# Mutating a minibinder against a fungal glutaredoxin

Target, a fungal glutaredoxin: MFRPHMMLRSGLAGARRMLSTEMKSALDSAVSSAPVVLFMKGTPEQPQCGFSRNTIQILGYQGVDPKKFAAYNVLEDPELRNGIKEYSSWPTIPQLYINKEFIGGHDIVVSMSESGELADLLEKEDVLVEE

Starting minibinder: QSFRDAALRLLREALRYLDGEVDSEELERFYEEAASEEGIPEEKRRFFSSIYRLAASREKFRADRDDVLQIKEEFEELIEFLERNQ

Folding the sequences together gives this model.
């Protein structure tokens, strides 16, 4: 339930917010559901777009522990699909979160993978499978 | 609202670029204009750079047709979302 705490400045224009209080709370819960969270088109077993498929493949190659990973299929909920874009200020799917922090979409994940930054981050956050 | 209007202008120009109606130099000018817009929170400026980078990647990587269509679909849906939530 949205808290009707009267904030004079936030109500000035009567403008419609893109992200409801209920949706923000749901997204906060989703990004907290695992150390590594991916919002994607389809599922890890059946990705529904090339970008989501490539992102899943990169995470698998890097060795992300399946027990520390959760995926959300935005095709099941159009409000989720658009809500996560406002939540992250990122206009496309997929979207990767690590320990509640938005990391980026497909292009960022690819760039970080190529530079080694993704591997460093995943190791630092202790989300890789143990050898 | 300045963010919403700038985002819509950039999204529409990006779609024209993906359709081959404008060149990369024109798309870059729209991006730079959006990125210089005053009063936009730093976190929201990420929308502009990501839209530009995603559209421009078509030339860099010879994106296949399905990749281009998927980017267009996301931009079209975001346009509808922004227009609907005035």
């Amino acid at each position: 339930m949205f808290r009707p705490h009267m904030m004079l400045r936030s109500g000035l224009a009567g403008a419609r917010r893109m992200l409801s209080t209920e949706m923000k709370s749901a997204l906060d819960s989703a990004v907290s559901s695992a150390p590594v969270v991916l919002f994607m088109k389809g599922t890890p077993e059946q990705p529904q777009c090339g970008f989501s498929r490539n992102t899943i493949q990169i995470l698998g190659y890097q060795g992300v522990d399946p027990k520390k990973f959760a995926a959300y299929n935005v095709l099941e909920d159009p409000e989720l699909r658009n809500g996560i874009k406002e939540y992250s200020s990122w206009p496309t799917i997929p979207q990767l979160y690590i320990n509640k922090e938005f990391i980026g979409g497909h292009d960022i994940v690819v760039s970080m993978s190529e530079s080694g930054e993704l591997a460093d981050l995943l190791e630092k956050e202790d989300v890789l499978v143990e050898e | 609202q300045s963010f919403r209007d700038a985002a819509l202008r950039l999204l529409r120009e990006a779609l024209r670029y993906l359709d081959g109606e404008v060149d990369s130099e024109e798309l870059e000018r729209f991006y730079e204009e959006a990125a210089s817009e005053e009063g936009i929170p730093e976190e929201k400026r990420r929308f502009f750079s990501s839209i530009y980078r995603l559209a421009a990647s078509r030339e860099k990587f010879r994106a296949d047709r399905d990749d281009v269509l998927q980017i267009k679909e996301e931009f079209e849906e975001l346009i509808e979302f922004l227009e609907r939530n005035q």

Nothing here is measured: every structure and every effect on binding is a computed prediction.

1. The mutation is E74Y, and predicted binding weakens relative to the starting design. The binder's Glu74, on helix 4, forms salt bridges with the target's Lys41, Arg81 and Lys85 and rests against Thr92. The tyrosine variant has no reliable modelled pose, but a bulky, neutral ring is probably a poor partner for this positive cluster. The starting sequence remains the working design.

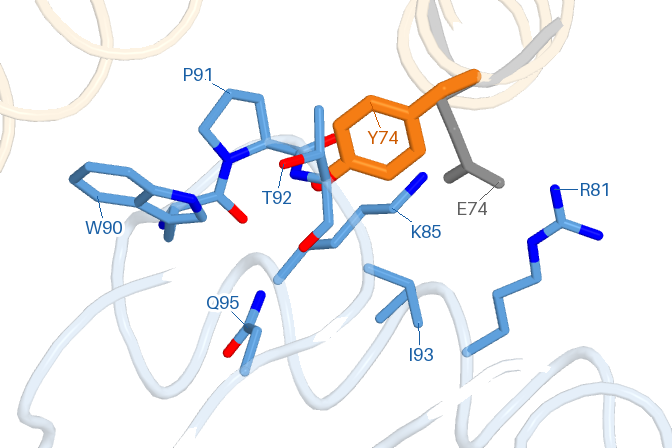
E74Y laid onto the earlier pose, with the old side chain gray, the new one orange and target residues, including Arg81, Lys85 and Thr92, blue. The close-ups each come from a single predicted structure, whose polar contacts are dashed; the description keeps to bonds found in a majority of the models.

2. The binder bearing E74D is predicted to engage the target more tightly than the working design does. Aspartate keeps the salt bridges and the contact with the target's Thr92, while adding packing against Lys85, a backbone hydrogen bond with that lysine and a hydrogen bond to the backbone of Ile93. Nearby, binder Gln70 gains a hydrogen bond to target Lys41, and binder Phe75 meets target Thr92. The same charge on a shorter side chain seems to let helix 4 sit more snugly. E74D is carried forward.

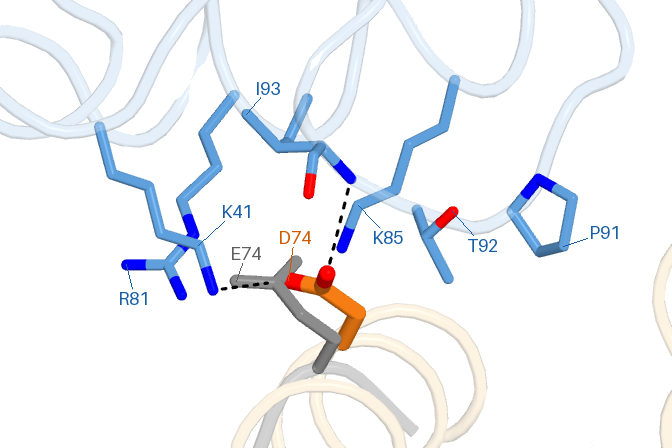
E74D with the target's Lys41, Arg81, Lys85, Thr92 and Ile93.

3. If we introduce S50I+I71V, the prediction is much looser binding. In the working design, Ser50 on helix 3 lies against the target's Trp90 and Pro91, and Ile71 on helix 4 touches the target's Phe51. The variant cannot be placed with confidence. Isoleucine may crowd a spot that suits a small residue, or valine may fall short of the phenyl ring, but the two effects cannot be separated. Neither mutation is kept.

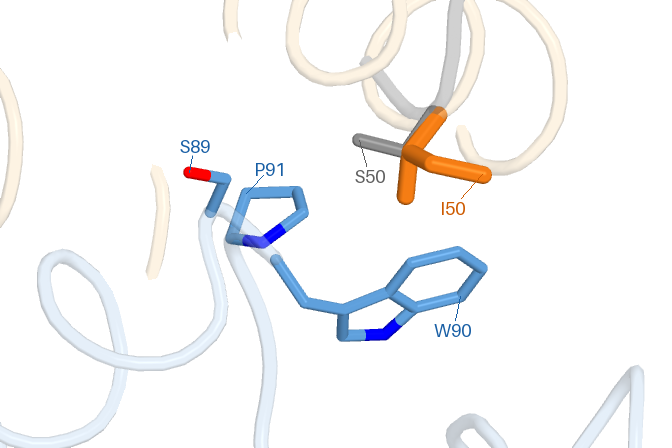
S50I laid onto the earlier pose, beside the target's Ser89, Trp90 and Pro91.

4. Against the target, the E80A variant is predicted to perform on par with the working design. Binder position 80 is on helix 4, yet neither glutamate nor alanine makes a lasting contact with the target, which probably explains why the charge is dispensable. Glu80 stays.

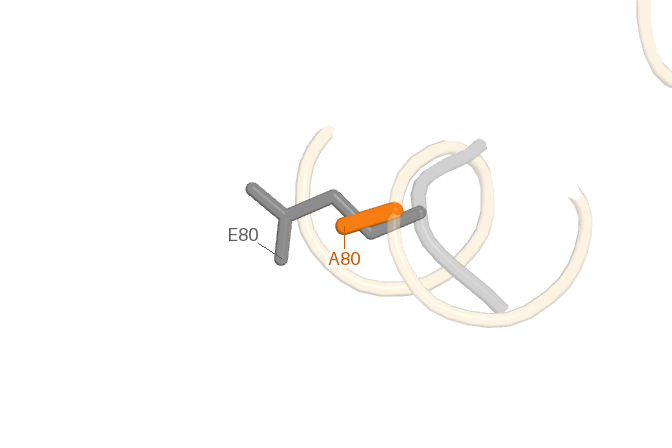
E80A, with no target residue near enough to draw.

5. The F47Y variant looks like a worse binder than the working design in the prediction. Phe47, on the binder's helix 3, touches the target's Lys85, Glu86, Ser89 and Trp90, and tyrosine retains only Ser89 and Trp90. Binder Glu43 also loses its backbone hydrogen bond with target Ser89, and binder Leu54 parts from target Pro91. The added hydroxyl may be hard to accommodate, nudging the helix out of place. The mutation is dropped.

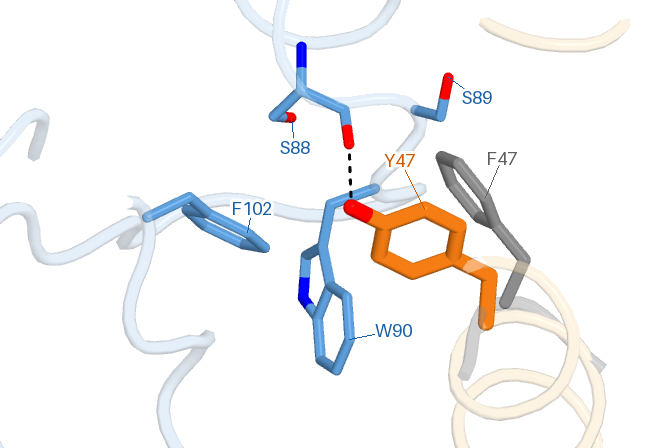
F47Y, with the old binder laid onto the new pose, near the target's Ser88, Ser89, Trp90 and Phe102.

6. L54A+D74R, when placed in the working design, shifts predicted binding sharply for the worse. Alanine removes most of the binder's Leu54, a helix 3 side chain that lies against the target's Trp90, Pro91 and Thr92. Arginine reverses the charge facing the target's Lys41, Arg81 and Lys85. No trustworthy pose emerges. Repulsion is a likely cause, though the lost packing could contribute too, and both mutations are discarded.

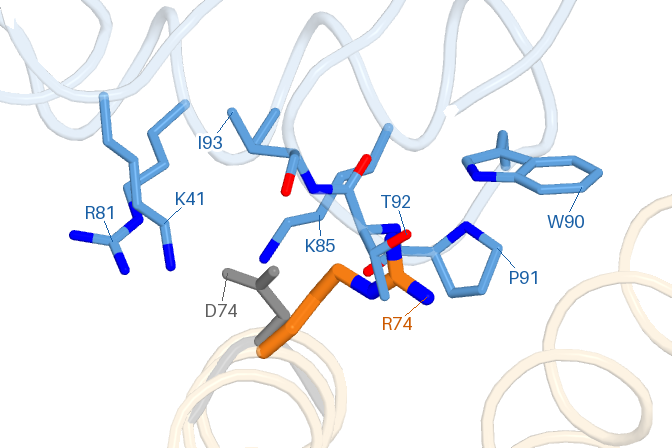
D74R laid onto the earlier pose, among the target's Lys41, Arg81, Lys85 and Thr92.

7. With R46V, computed binding weakens relative to the working design. The binder's Arg46 extends from helix 3 to hydrogen bond with the backbone of the target's Ser88 and lie against Trp90 and Phe102. Valine only grazes target Ser89, and binder Phe47 loses touch with target Lys85 and Glu86. The position appears to need the reach or the hydrogen-bonding tip that valine lacks, so Arg46 is retained.

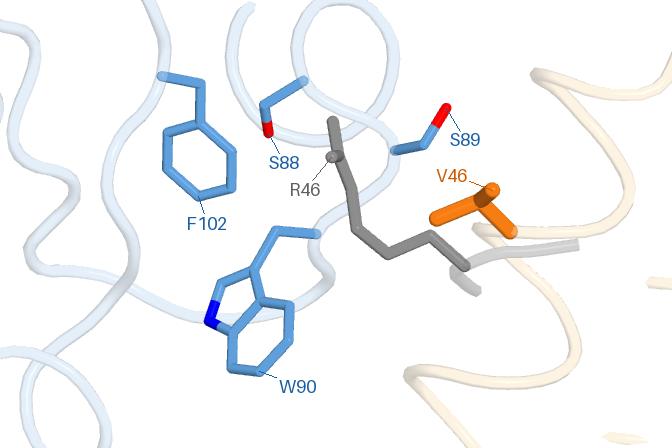
R46V with the target's Ser88, Ser89, Trp90 and Phe102.

8. The binder bearing D67I is expected to hold the target less tightly than the working design does. Both side chains at this helix 4 position touch the target's Phe51, so a hydrophobic replacement might seem a natural fit. The losses appear elsewhere: binder Arg46 lets go of the target's Ser88 backbone and Trp90, and binder Gln70 loses its hydrogen bond to target Lys41. Isoleucine may subtly alter how the binder sits. Asp67 stays.

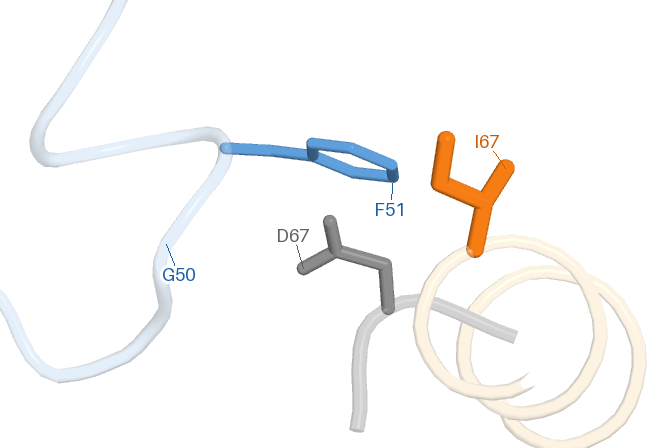
D67I beside the target's Gly50 and Phe51.

9. Introduce L78I, and modelled binding becomes far looser. The binder's Leu78, on helix 4, rests on the target's Pro91, whereas the isoleucine variant yields no dependable pose. The two residues are the same size, but isoleucine branches right next to the backbone, which may suit this helical site poorly. The contacts alone do not explain so large a drop. The mutation is not kept.

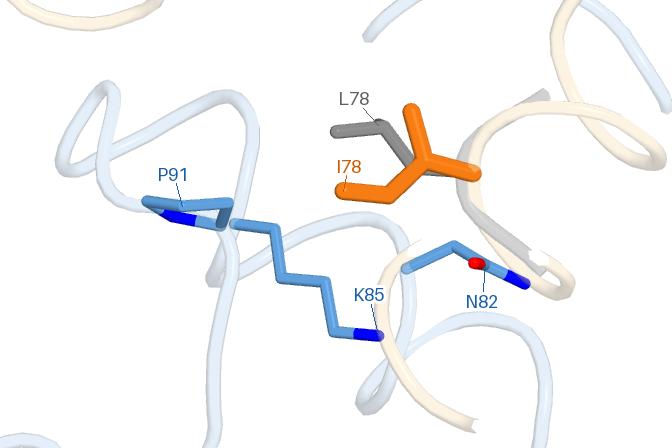
L78I with the target's Asn82, Lys85 and Pro91.

10. The F47L variant performs about as well as the working design in the prediction. Leucine keeps the target's Ser89 and Trp90 and trades Lys85 and Glu86 for Pro91, while binder Leu54 loses contact with target Thr92. Tyrosine gives up the same lysine and glutamate contacts and fares worse, so a nonpolar side chain seems to matter more here than those contacts or an aromatic ring. The working design keeps Phe47.

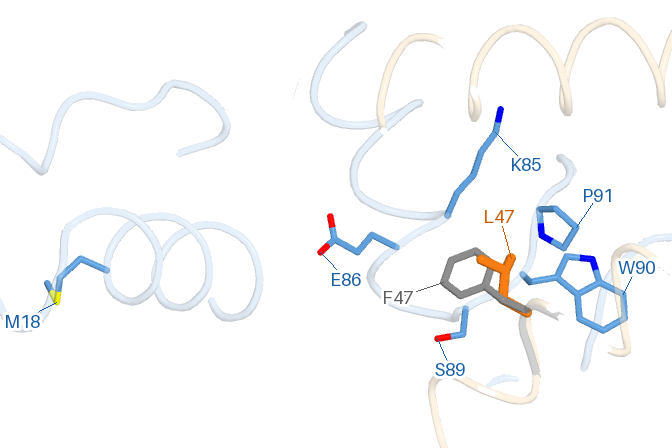
F47L among the target's Lys85, Glu86, Ser89, Trp90 and Pro91.

11. The L78Y+F81I variant looks, as modelled, like a far better binder than the working design. Where Leu78 touches only the target's Pro91, Tyr78 spreads across Lys85, Ser89, Trp90 and Pro91 and hydrogen bonds to the Ser89 backbone. One turn along helix 4, binder position 81 exchanges the target's Asn82 for Lys85 and Glu86. The pose shifts as well: binder Arg46 now bonds to the backbone of target Ile103 instead of Ser88, binder Ser50 hydrogen bonds to target Asp107, and binder Ser57 reaches target Phe51. The binder gives up Glu43's backbone bond with target Ser89 and Lys44's salt bridge with target Glu86. Tyrosine's broad footprint is a plausible contributor, but neither mutation is tested alone, so the credit belongs to the pair. Both are carried forward.

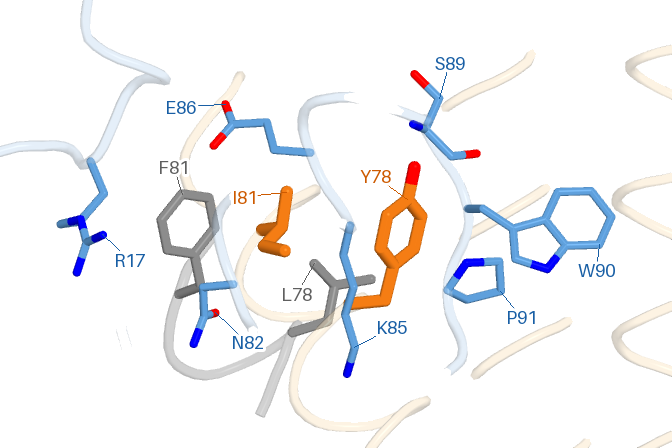
L78Y+F81I with the target's Asn82, Lys85, Glu86, Ser89, Trp90 and Pro91.

12. Placing D67E in the working design leaves predicted binding about where it was. In the current pose, the binder's Asp67 hydrogen bonds to the backbone of the target's Gly50 and touches Phe51. Glutamate does both and also leans on Gly50, although binder Ser57 and Ala63 lose target Phe51, and binder Leu54 loses target Asp107. Either acid seems acceptable at a site where isoleucine fares worse. Asp67 remains.

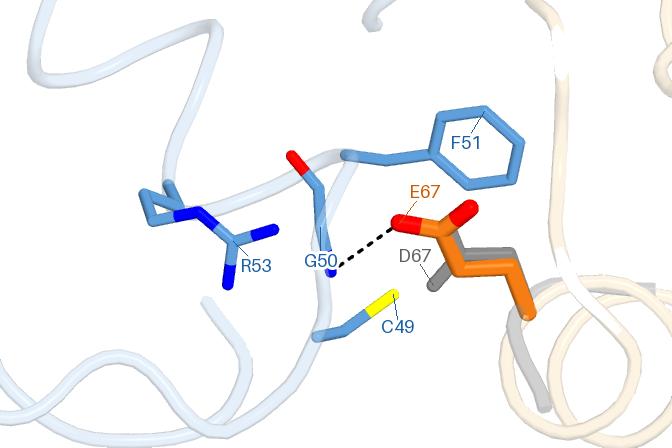
D67E near the target's Cys49, Gly50, Phe51 and Arg53.

13. For Q70F, predicted binding is essentially unchanged. The binder's Gln70, on helix 4, hydrogen bonds to the target's Lys41 and lies against both that lysine and Cys49. Phenylalanine preserves the packing, has a backbone hydrogen bond with Lys41 and also reaches target Leu75. Elsewhere, binder Ile51 gains target Pro91, but the binder's Ser57, Phe61 and Ile81 lose the target's Phe51, Asp107 and Lys85, respectively. Gains and losses may simply cancel, and Gln70 stays.

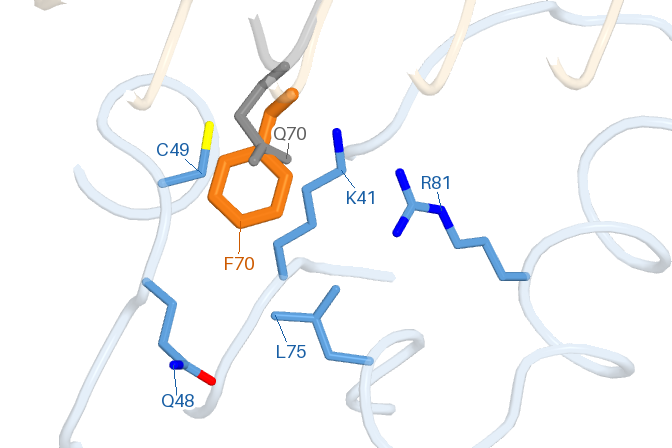
Q70F with the target's Lys41, Cys49 and Leu75.

14. The binder bearing L54M is predicted to grip the target more tightly than the working design does. Leu54, on helix 3, touches the target's Thr92 and Asp107. Methionine keeps Asp107 and swaps Thr92 for Phe51. Its longer, flexible side chain and polarizable sulfur often suit aromatic neighbors, which may be the advantage here. L54M joins the working design.

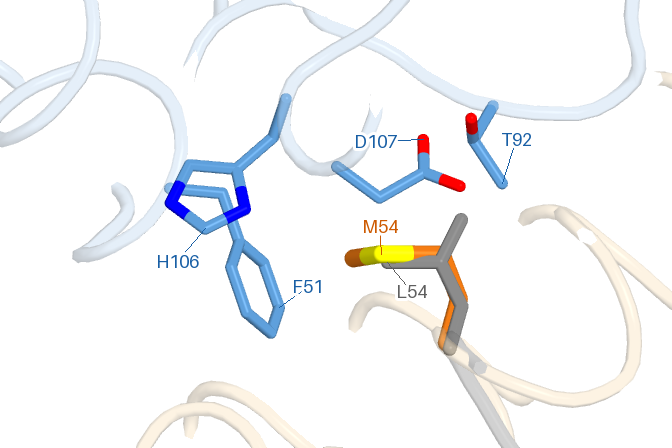
L54M among the target's Phe51, Thr92, His106 and Asp107.

15. If we introduce Y31L, computed binding holds steady. Position 31 is on the binder's helix 2, where neither residue consistently touches the target. Binder Arg46 gains contact with target Trp90, while binder Tyr78 loses its hydrogen bond to the target's Ser89 backbone, a hint that this bond alone may not be decisive. The mutation is not adopted.

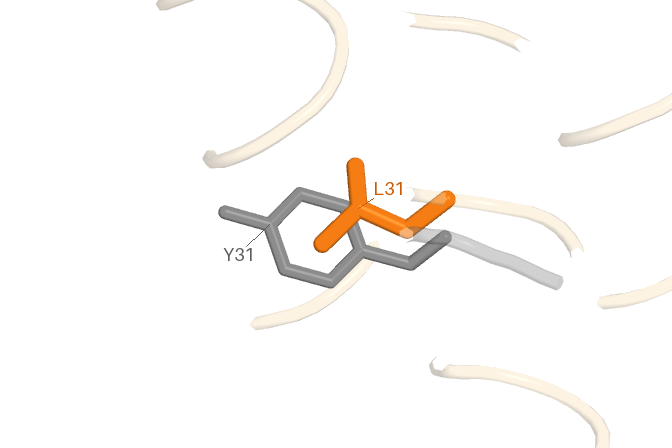
Y31L, with no target residue within drawing distance.

16. Against the target, E33R+R45K is expected to perform on par with the working design. Binder positions 33, on helix 2, and 45, on helix 3, have no stable target contacts before or after, which probably explains why even a charge reversal is tolerated. Binder Arg46 picks up target Trp90, and binder Ile81 loses target Asn82. Neither mutation is carried forward.

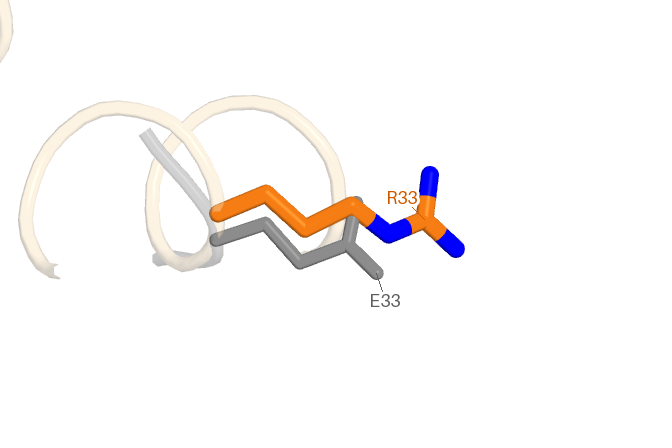
E33R, with no target residue close enough to show.

17. The Q1M variant looks like neither a better nor a worse binder than the working design in the prediction. The binder's first residue sits in a loop and makes no persistent target contact as glutamine or methionine. Binder Ile81 loses touch with target Asn82, at no evident cost. Gln1 stays.

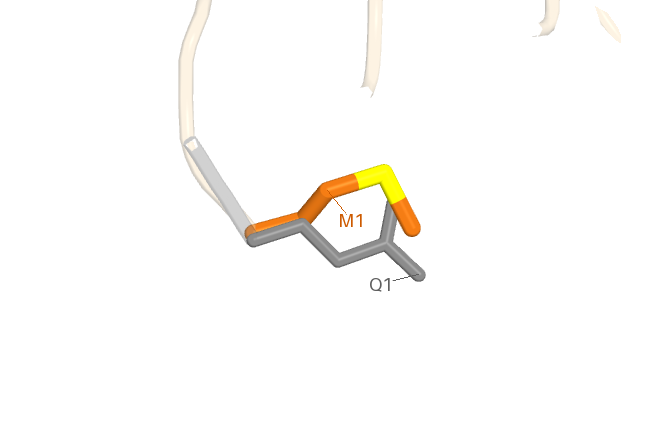
Q1M, with no target residue nearby to draw.

The best design overall carries L54M+E74D+L78Y+F81I. It has a confidently modelled interface and is predicted to bind far better than the starting design.

Final minibinder: QSFRDAALRLLREALRYLDGEVDSEELERFYEEAASEEGIPEEKRRFFSSIYRMAASREKFRADRDDVLQIKEDFEEYIEILERNQ

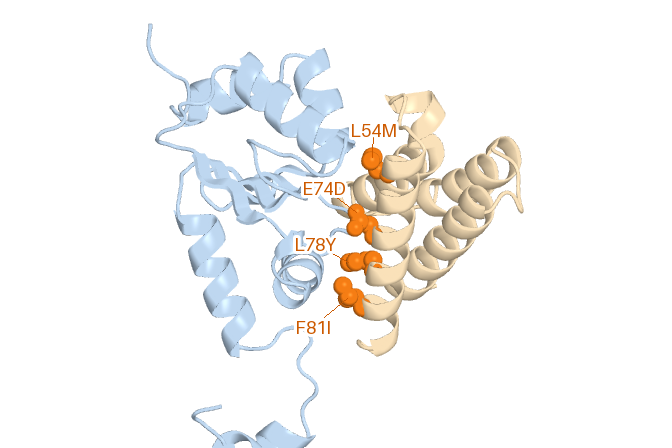
The whole final complex, with the target pale blue, the binder pale orange and the side chains that differ from the start shown as orange spheres.

The predictions favor a binder that meets this target with helices 3 and 4. On helix 4, they favor an acid at position 74, preferably aspartate, facing the target's Lys41, Arg81 and Lys85, with the binder's Glu73 and Glu77 adding salt bridges alongside. They also favor Tyr78 and Ile81 as a pair, the tyrosine covering the target's Ser89, Trp90 and Pro91 and the isoleucine meeting Asn82 and Glu86. Binder position 67 accepts either acid beside the target's Gly50 and Phe51, and position 70 takes glutamine or phenylalanine.

On helix 3, the preferred residues are a long, hydrogen-bonding arginine at 46, a nonpolar phenylalanine or leucine at 47, and methionine at 54 against the target's Phe51. The binder's Ser50 and, on helix 4, Ile71 are best retained, though they are only tested together.

The predictions argue against tyrosine at 74 or 47, valine at 46, isoleucine at 67 or 78, and the pairs S50I+I71V and L54A+D74R. Several of these put a side chain that branches next to the backbone into a contacting helix, which calls for caution, although Ile81 shows it can be accommodated. The mutations tried away from the interface, at binder positions 1, 31, 33, 45 and 80, leave predicted binding about the same.